# Mutating a nanobody against a Halorussus DUF7344 protein

The target is a DUF7344 domain-containing protein from Halorussus, possibly just one domain of it. The site combines helical surfaces with a loop, mixing hydrophobic, polar and charged side chains.

Target sequence: MTDSRLDPILGALAHPRRIAVMRCLTSEYLPIPVPSFATYLALSLFADAEADDFEEFRSEVHDSLYHVHLPILAEAGIVDYDPDLADGVIDEGPEFETAVALLEASE

Starting nanobody: EVKLVESGGGLVQPGGSLRLSCAASGSLSYFLDIGWYRQTPGKQRDLVADIVADGRLNYGDSVKGRFTISRDNTKNTVYLQMNSLKPEDTAVYYCYGKIVRALEYWGQGTQVTVSS

Folding the sequences together gives this model.
């Protein structure tokens, strides 16, 4: 590939959970509050998870979103996310549409 | 699993009061929108009251000043206090919640009847 600007975006998308995040984000209007989104993501993943307790699973999903996955997506410019804001919301970053296009191409 | 369970409906005289409860199976913070709709036979469900994620309260025109929506975050419960009830308030009242645009939930409904 001749465009090295894609390397950070491809790196941020190199994880199954972050791919699931992007699929859920593209089905919704942004900005979206993190608690609502985490619940949606957890529901979408729960059938395949080896978990018996939805609230415990949802809590794990929320924590990994907050501490790991959203920061990685934000650093790559894919989402606009500031964990220090009182109204924690997820919005599109400048690379959001590029990330979506890359995922659709790799389908 | 997300569930909404209503309680508190019943028969009341005109001018009376009732309080409806809607217990959510998870945190109320999960919802972009949670509240109450009502339906009379042969009509569409109409908004009675809701609370949106930023805390704003909305009321249907016919209930403003008589009904009050509130919530208790420690019990994950939304309440509808209905005062000065009129026969036209007779309906099935449904709890409604929207987590995200693609995920909407309805309770099973509770009958409110205002009759002498």
């Amino acid at each position: 590939m001749t465009d090295s600007r894609l390397d950070p975006i491809l790196g941020a998308l190199a994880h199954p959970r972050r791919i699931a995040v992007m699929r859920c984000l593209t089905s919704e209007y942004l900005p979206i509050p993190v608690p609502s989104f985490a619940t949606y993501l957890a529901l979408s993943l729960f059938a395949d998870a080896e978990a018996d307790d939805f609230e415990e699973f949802r809590s794990e999903v929320h924590d990994s979103l907050y501490h790991v996955h959203l920061p990685i997506l934000a650093e790559a410019g894919i989402v606009d996310y500031d964990p220090d804001l009182a109204d924690g919301v997820i919005d599109e970053g400048p690379e959001f549409e590029t990330a979506v296009a890359l995922l659709e191409a790799s389908e | 699993e997300v569930k909404l369970v209503e309680s508190g409906g019943g028969l009341v005289q005109p001018g009376g009061s009732l309080r409806l409860s809607c217990a959510a199976s998870g945190s109320l913070s999960y919802f972009l929108d949670i509240g109450w709709y009502r339906q009379t036979p042969g009509k569409q469900r109409d908004l009675v009251a809701d609370i949106v994620a930023d805390g704003r309260l909305n009321y249907g025109d016919s209930v403003k000043g008589r009904f009050t929506i509130s919530r208790d975050n420690t019990k994950n419960t939304v309440y509808l206090q209905m005062n000065s009830l009129k026969p036209e308030d007779t309906a099935v009242y449904y709890c409604y919640g929207k987590i995200v645009r693609a995920l909407e939930y309805w309770g099973q409904g509770t009958q409110v009847t205002v009759s002498s």

Numbering runs sequentially along each chain, without an antibody scheme. The binder's CDR1 lies across target Pro33, Ser36, Thr39, Glu55 and Arg58, while CDR3 meets the stretch from target Ser27 to Tyr40. Every structure and outcome here is a computed prediction, and none is measured. Each step mutates the binder, starting from the running best and compared with it.

## Step 1: Phe31Tyr/Val100Met

Binder Phe31 only grazes target Ser36, whereas Val100 sits among target Glu28, Ile32, Ser36 and Tyr40. All told, the variant is predicted to bind far more weakly, and is dropped. No reliable pose emerges. Methionine may fit valine's niche poorly, but the two mutations cannot be separated.

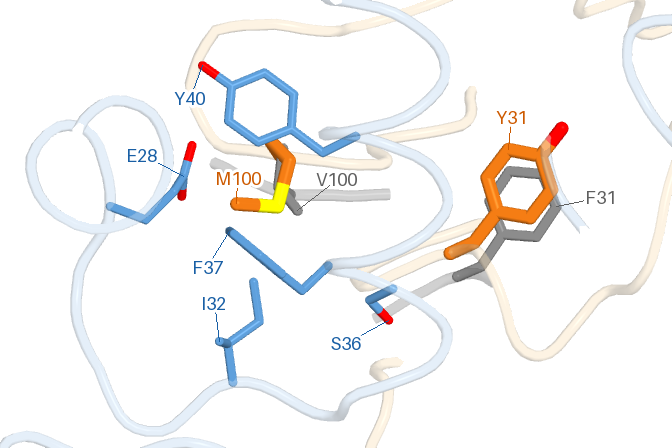
Val100Met and Phe31Tyr, with old side chains gray, new ones orange, and target Glu28, Ile32, Ser36, Phe37 and Tyr40 blue. Here and below, any dashes link polar atoms that lie close in one sampled model; the text follows the consensus of the predictions, so the two can differ.

## Step 2: Gly26Arg

Gly26, in CDR1, just brushes target Glu55. Put simply, Gly26Arg is expected to make the binder stick far less tightly, so glycine stays. The complex becomes uncertain, which so marginal a contact does not explain. Perhaps the loop needs glycine's backbone freedom.

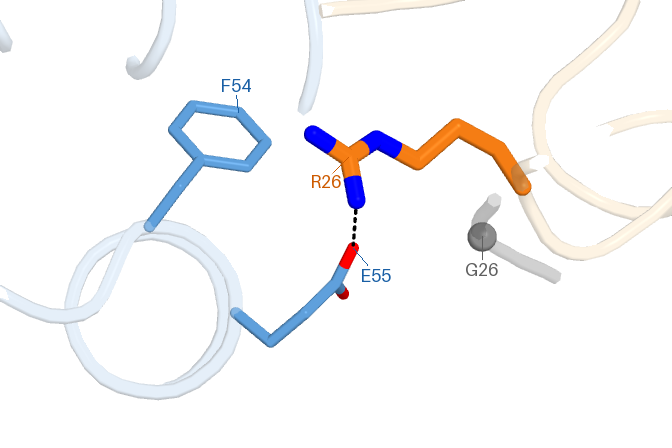
Gly26Arg beside target Phe54 and Glu55.

## Step 3: Tyr30Arg/Arg101Val

Binder Tyr30 lies against target Thr39 and Arg58, hydrogen-bonding to Glu55 and, through its backbone, Ser36. Binder Arg101 hydrogen-bonds to target Ser27 and Glu28 and leans on Tyr29. It seems the pair is strongly unfavorable to predicted binding, and the starting design stands. There is no dependable pose to inspect, though an arginine near target Arg58 could be repelled.

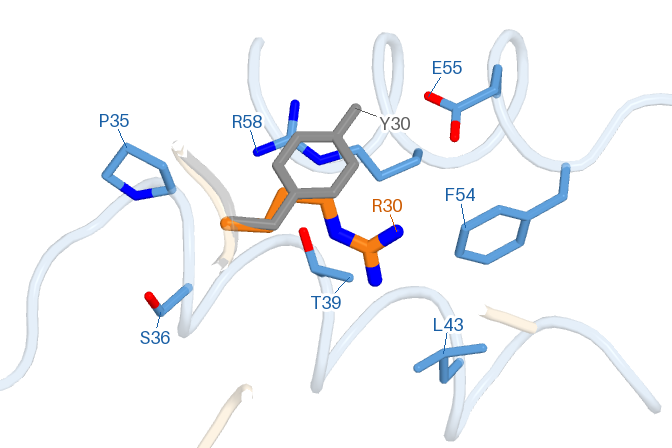
Tyr30Arg overlaid on the earlier pose, near target Ser36, Thr39, Glu55 and Arg58.

## Step 4: Ser29Asp/Arg101Pro

Binder Ser29 skims target Pro35 and Ser36, while Arg101 engages target Ser27, Glu28 and Tyr29. All told, this variant is predicted to bind more strongly, and becomes the running best.

Asp29 now rests on target Pro35, and Pro101 keeps target Tyr29 while giving up arginine's hydrogen bonds. Binder Ile99 trades target Ser36 for Tyr40, and binder Val100 trades target Glu28 and Ile32 for Tyr29. Proline may stiffen CDR3 in a useful shape, although either mutation could supply the gain.

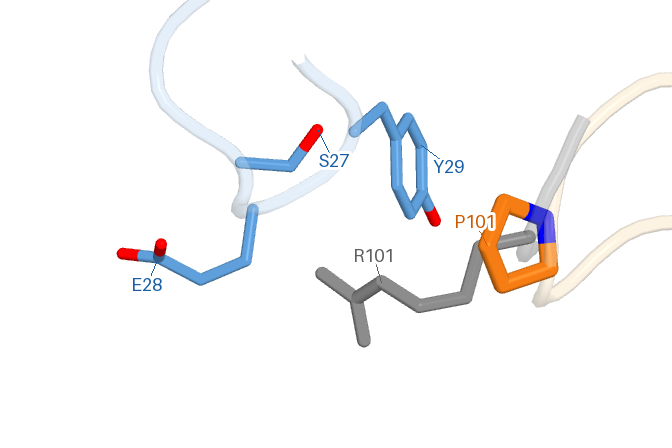
Arg101Pro with target Ser27, Glu28 and Tyr29.

## Step 5: Tyr30His/Leu103Val

Binder Tyr30 covers target Thr39, Glu55 and Arg58, and Leu103 touches target Tyr40. Put simply, the pair makes the modelled binder stick far less tightly, and is discarded. Its placement is unresolved, but both side chains shrink and may fall short of their partners.

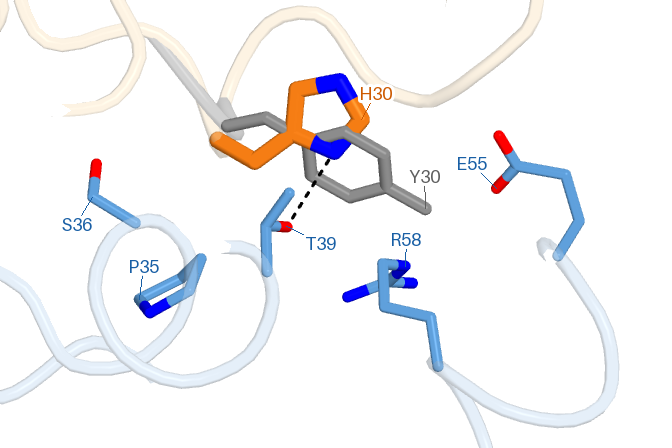
Tyr30His among target Pro35, Ser36, Thr39, Glu55 and Arg58.

## Step 6: Val100Trp/Tyr105Ile

In CDR3, Val100 contacts target Tyr29 and Tyr40, while Tyr105 scarcely reaches target Leu43. These mutations seem highly unfavorable to computed binding, so neither is kept. No convincing complex forms. Crowding by the bulky indole is plausible, though losing Tyr105 could also matter.

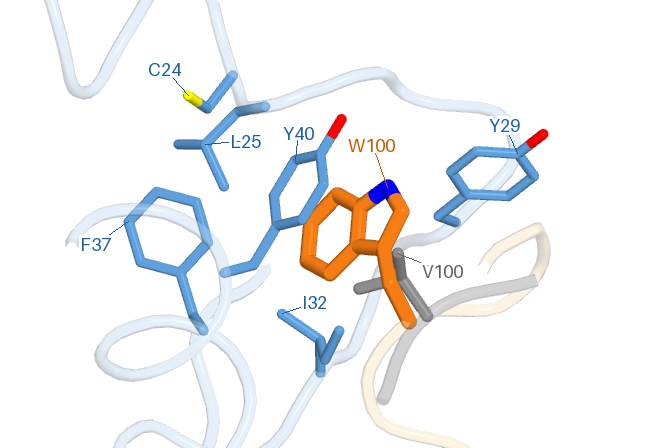
Val100Trp with target Cys24, Leu25, Tyr29, Ile32, Phe37 and Tyr40.

## Step 7: Tyr30Phe/Val100Glu

Binder Tyr30 offers its hydroxyl to target Glu55, and Val100 lies against two target tyrosines. All told, predicted binding is much weaker, and the running best holds. The pose is unreliable. Removing the hydroxyl and putting a charge against aromatic rings could each be costly.

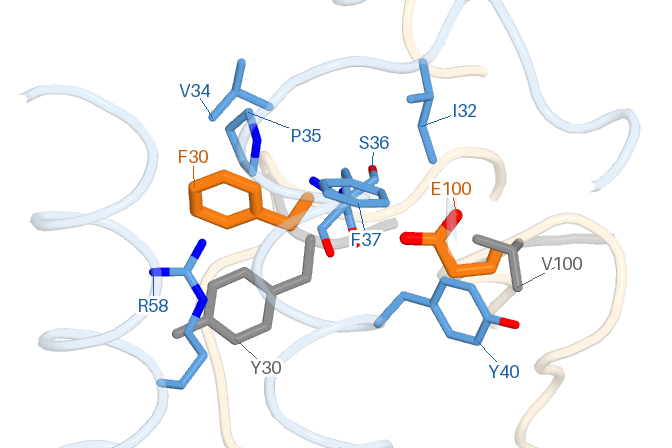
Tyr30Phe/Val100Glu overlaid on the earlier pose, near target Ile32, Ser36, Tyr40 and Arg58.

## Step 8: Tyr30Ser/Val100Tyr

The ring of binder Tyr30 spans target Thr39, Glu55 and Arg58, while Val100 meets target Tyr29 and Tyr40. Put simply, this binder is expected to stick far less tightly, and is set aside.

Ser30 keeps the backbone bond to target Ser36 and hydrogen-bonds to Thr39, but loses Glu55 and Arg58. Tyr100 retains both target tyrosines, adds target Ile32 and bonds to the backbone of target Cys24, while binder Ile99 loses Tyr40. The new contacts apparently cannot repay the lost ones.

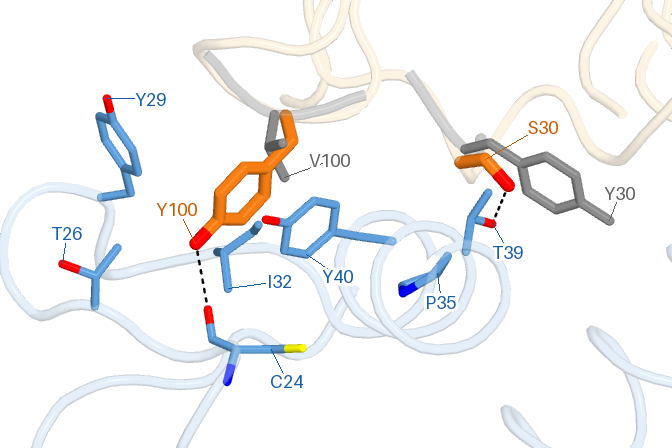
Tyr30Ser/Val100Tyr with target Cys24, Tyr29, Ile32, Thr39 and Tyr40.

## Step 9: Leu32Ile/Ile99Glu

Binder Leu32 rests on target Pro33 and Ser36, and Ile99 on target Thr39 and Tyr40. It seems the pair is very unfavorable to modelled binding, and it is not adopted. No trustworthy pose results. Burying a carboxylate where isoleucine sat could be expensive, but this step alone cannot assign blame.

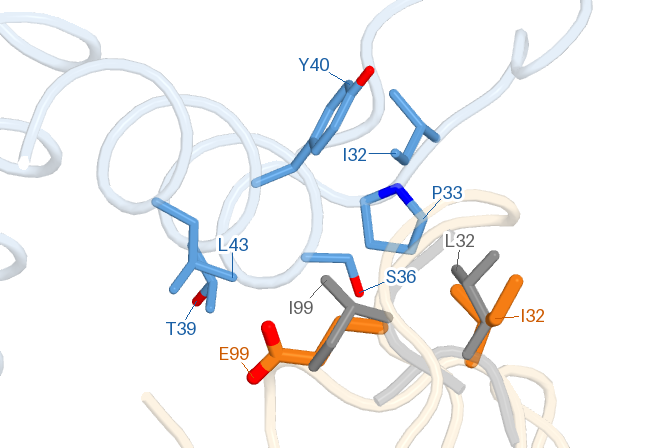
Leu32Ile/Ile99Glu overlaid on the earlier pose, near target Pro33, Ser36, Thr39 and Tyr40.

## Step 10: Gly26Met/Tyr30Arg

Binder Gly26 grazes target Glu55, the residue to which Tyr30 hydrogen-bonds. All told, the variant is computed to bind far more weakly, and is dropped. It has no settled placement. Either losing glycine's flexibility or swapping the ring for a charge might be responsible.

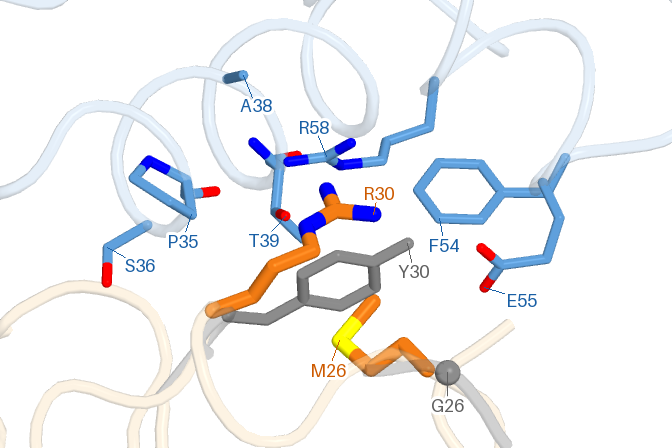
Gly26Met/Tyr30Arg overlaid on the earlier pose, near target Thr39, Phe54, Glu55 and Arg58.

## Step 11: Pro101Thr

Binder Pro101 sits against target Tyr29. Put simply, Pro101Thr is predicted to loosen the binder's hold greatly, so proline stays. The complex is no longer well defined. This single mutation suggests that proline itself matters, through its backbone restraint or its fit against the aromatic ring.

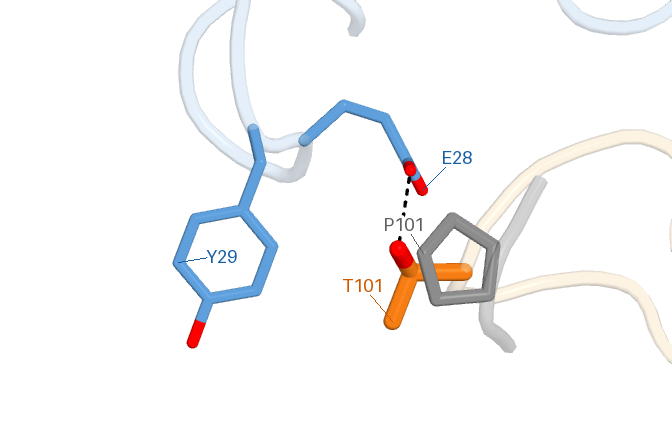
Pro101Thr beside target Glu28 and Tyr29.

## Step 12: Leu32Ile

Binder Leu32, touching target Pro33 and Ser36, now changes alone. It seems that Leu32Ile is favorable to predicted binding, and it joins the running best.

The isoleucine only brushes target Ile32, Pro33 and Ser36, so its own contacts do not explain the gain. Binder Asp29, however, acquires a backbone hydrogen bond to target Ser36, suggesting that CDR1 settles differently. The result also points to Ile99Glu as the liability in step 9.

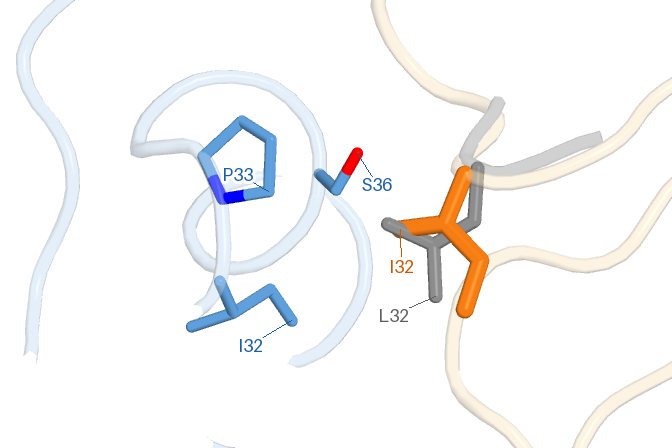
Binder Leu32Ile with target Ile32, Pro33 and Ser36.

## Step 13: Tyr30Glu

Binder Tyr30 lies on target Thr39 and now hydrogen-bonds to both Glu55 and Arg58. All told, Tyr30Glu is expected to bind far more weakly, and is rejected. No credible pose remains. Glutamate probably sacrifices the ring's broad contact and may be repelled by target Glu55.

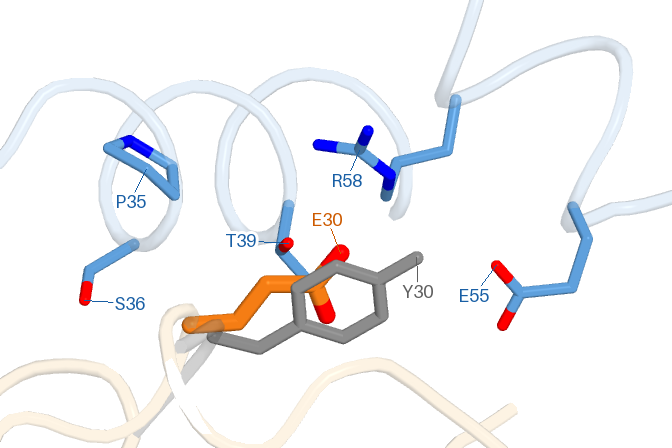
Tyr30Glu overlaid on the earlier pose, near target Ser36, Thr39, Glu55 and Arg58.

## Step 14: Phe31Asn/Pro101Leu

Binder Phe31 hardly meets target Ser36, while Pro101 leans on target Tyr29. Put simply, the modelled binder sticks much less tightly, and neither mutation is kept. Its position is uncertain. Losing proline may suffice, as in step 11, though Phe31 might also support CDR1 internally.

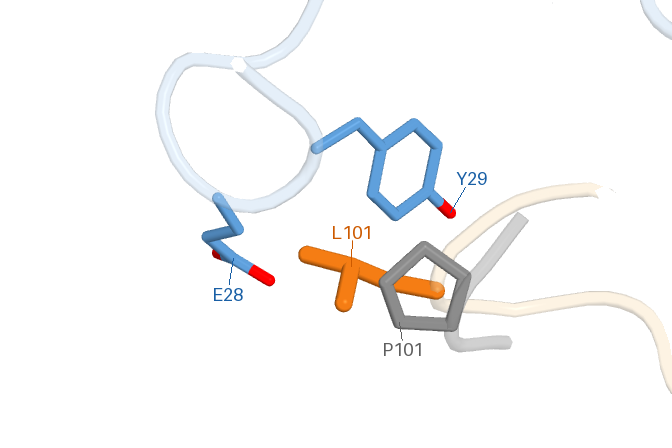
Pro101Leu overlaid on the earlier pose, beside target Glu28 and Tyr29.

## Step 15: Asp29Ser/Leu103Val

Binder Asp29 touches target Pro35 and bonds through its backbone to Ser36, while Leu103 contacts target Tyr40. The pair seems sharply unfavorable to computed binding, leaving the running best unchanged. No reliable contacts can be read. Leu103Val also featured in step 5, hinting that leucine's reach matters, but neither step isolates it.

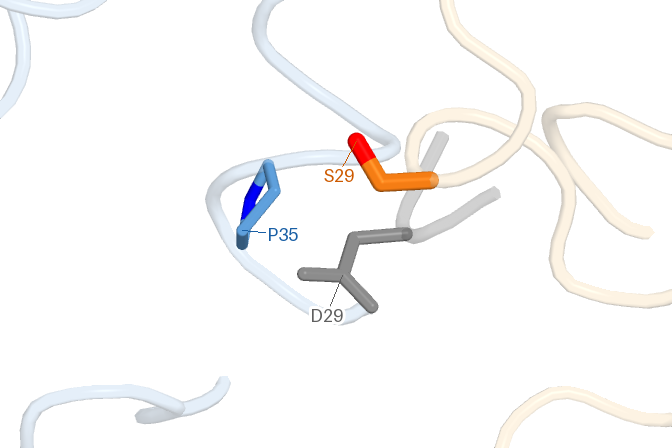
Asp29Ser beside target Pro35.

## Step 16: Tyr30Trp/Ala102Thr

Binder Tyr30 covers target Thr39, Glu55 and Arg58, and Ala102 touches target Tyr29. All told, the variant is predicted to bind more strongly, and both mutations are kept.

Trp30 loses tyrosine's side-chain hydrogen bonds but retains its packing and the backbone bond to target Ser36, and also reaches Phe54. Thr102 nestles against target Glu28, hydrogen-bonding through both backbone and side chain. Binder Ile32 closes on target Pro33, and Val100 leaves target Tyr29 for Glu28 and Ile32. The broader ring, the new polar contacts or both could explain the gain.

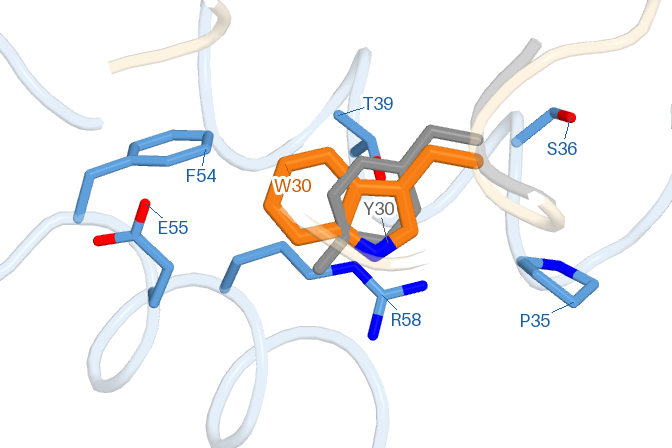
Tyr30Trp among target Pro35, Ser36, Thr39, Phe54, Glu55 and Arg58.

## The resulting design

The overall best carries Ser29Asp/Tyr30Trp/Leu32Ile/Arg101Pro/Ala102Thr. It is predicted to bind far better than the start, with a confidently modelled interface.

Final sequence: EVKLVESGGGLVQPGGSLRLSCAASGSLDWFIDIGWYRQTPGKQRDLVADIVADGRLNYGDSVKGRFTISRDNTKNTVYLQMNSLKPEDTAVYYCYGKIVPTLEYWGQGTQVTVSS

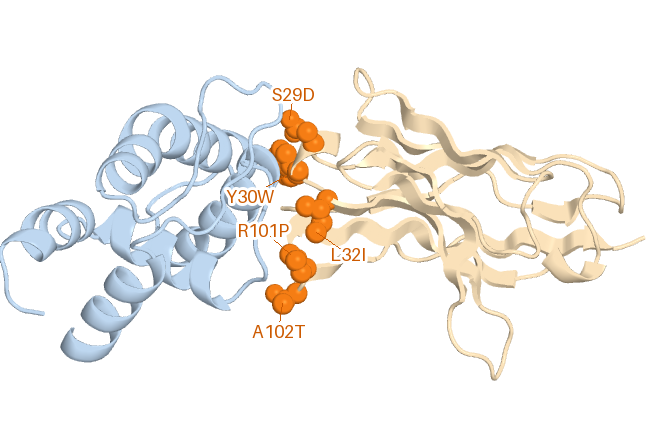
The whole final complex, with the target pale blue, the binder pale orange and side chains that differ from the start as orange spheres.

## What this target wants from a binder

In CDR1, the predictions favor a large aromatic at position 30, spread over target Thr39, Phe54, Glu55 and Arg58. Tyrosine and tryptophan both serve, while glutamate is strongly disfavored. Arginine, histidine, serine and phenylalanine appear only in poorly faring pairs, so their individual effects are uncertain. Binder Asp29 and Ile32 flank the ring, on target Pro35 and Pro33, and the backbones of binder residues 29 and 30 hold target Ser36.

In CDR3, they favor aliphatic side chains around target Tyr40, supplied by Ile99, Val100 and Leu103. They also favor proline at 101 against target Tyr29, and accommodate a small hydrogen-bonding threonine at 102 beside target Glu28. Framework Val2 adds a contact with target Leu43.

The predictions argue against replacing binder Gly26 or Pro101 and against an acidic residue at 99. More tentatively, since these mutations always come paired, they discourage bulk or charge at 100, shortening Leu103, and changing Phe31 or Tyr105. As Gly26 shows, a residue with almost no target contact is not necessarily free to change.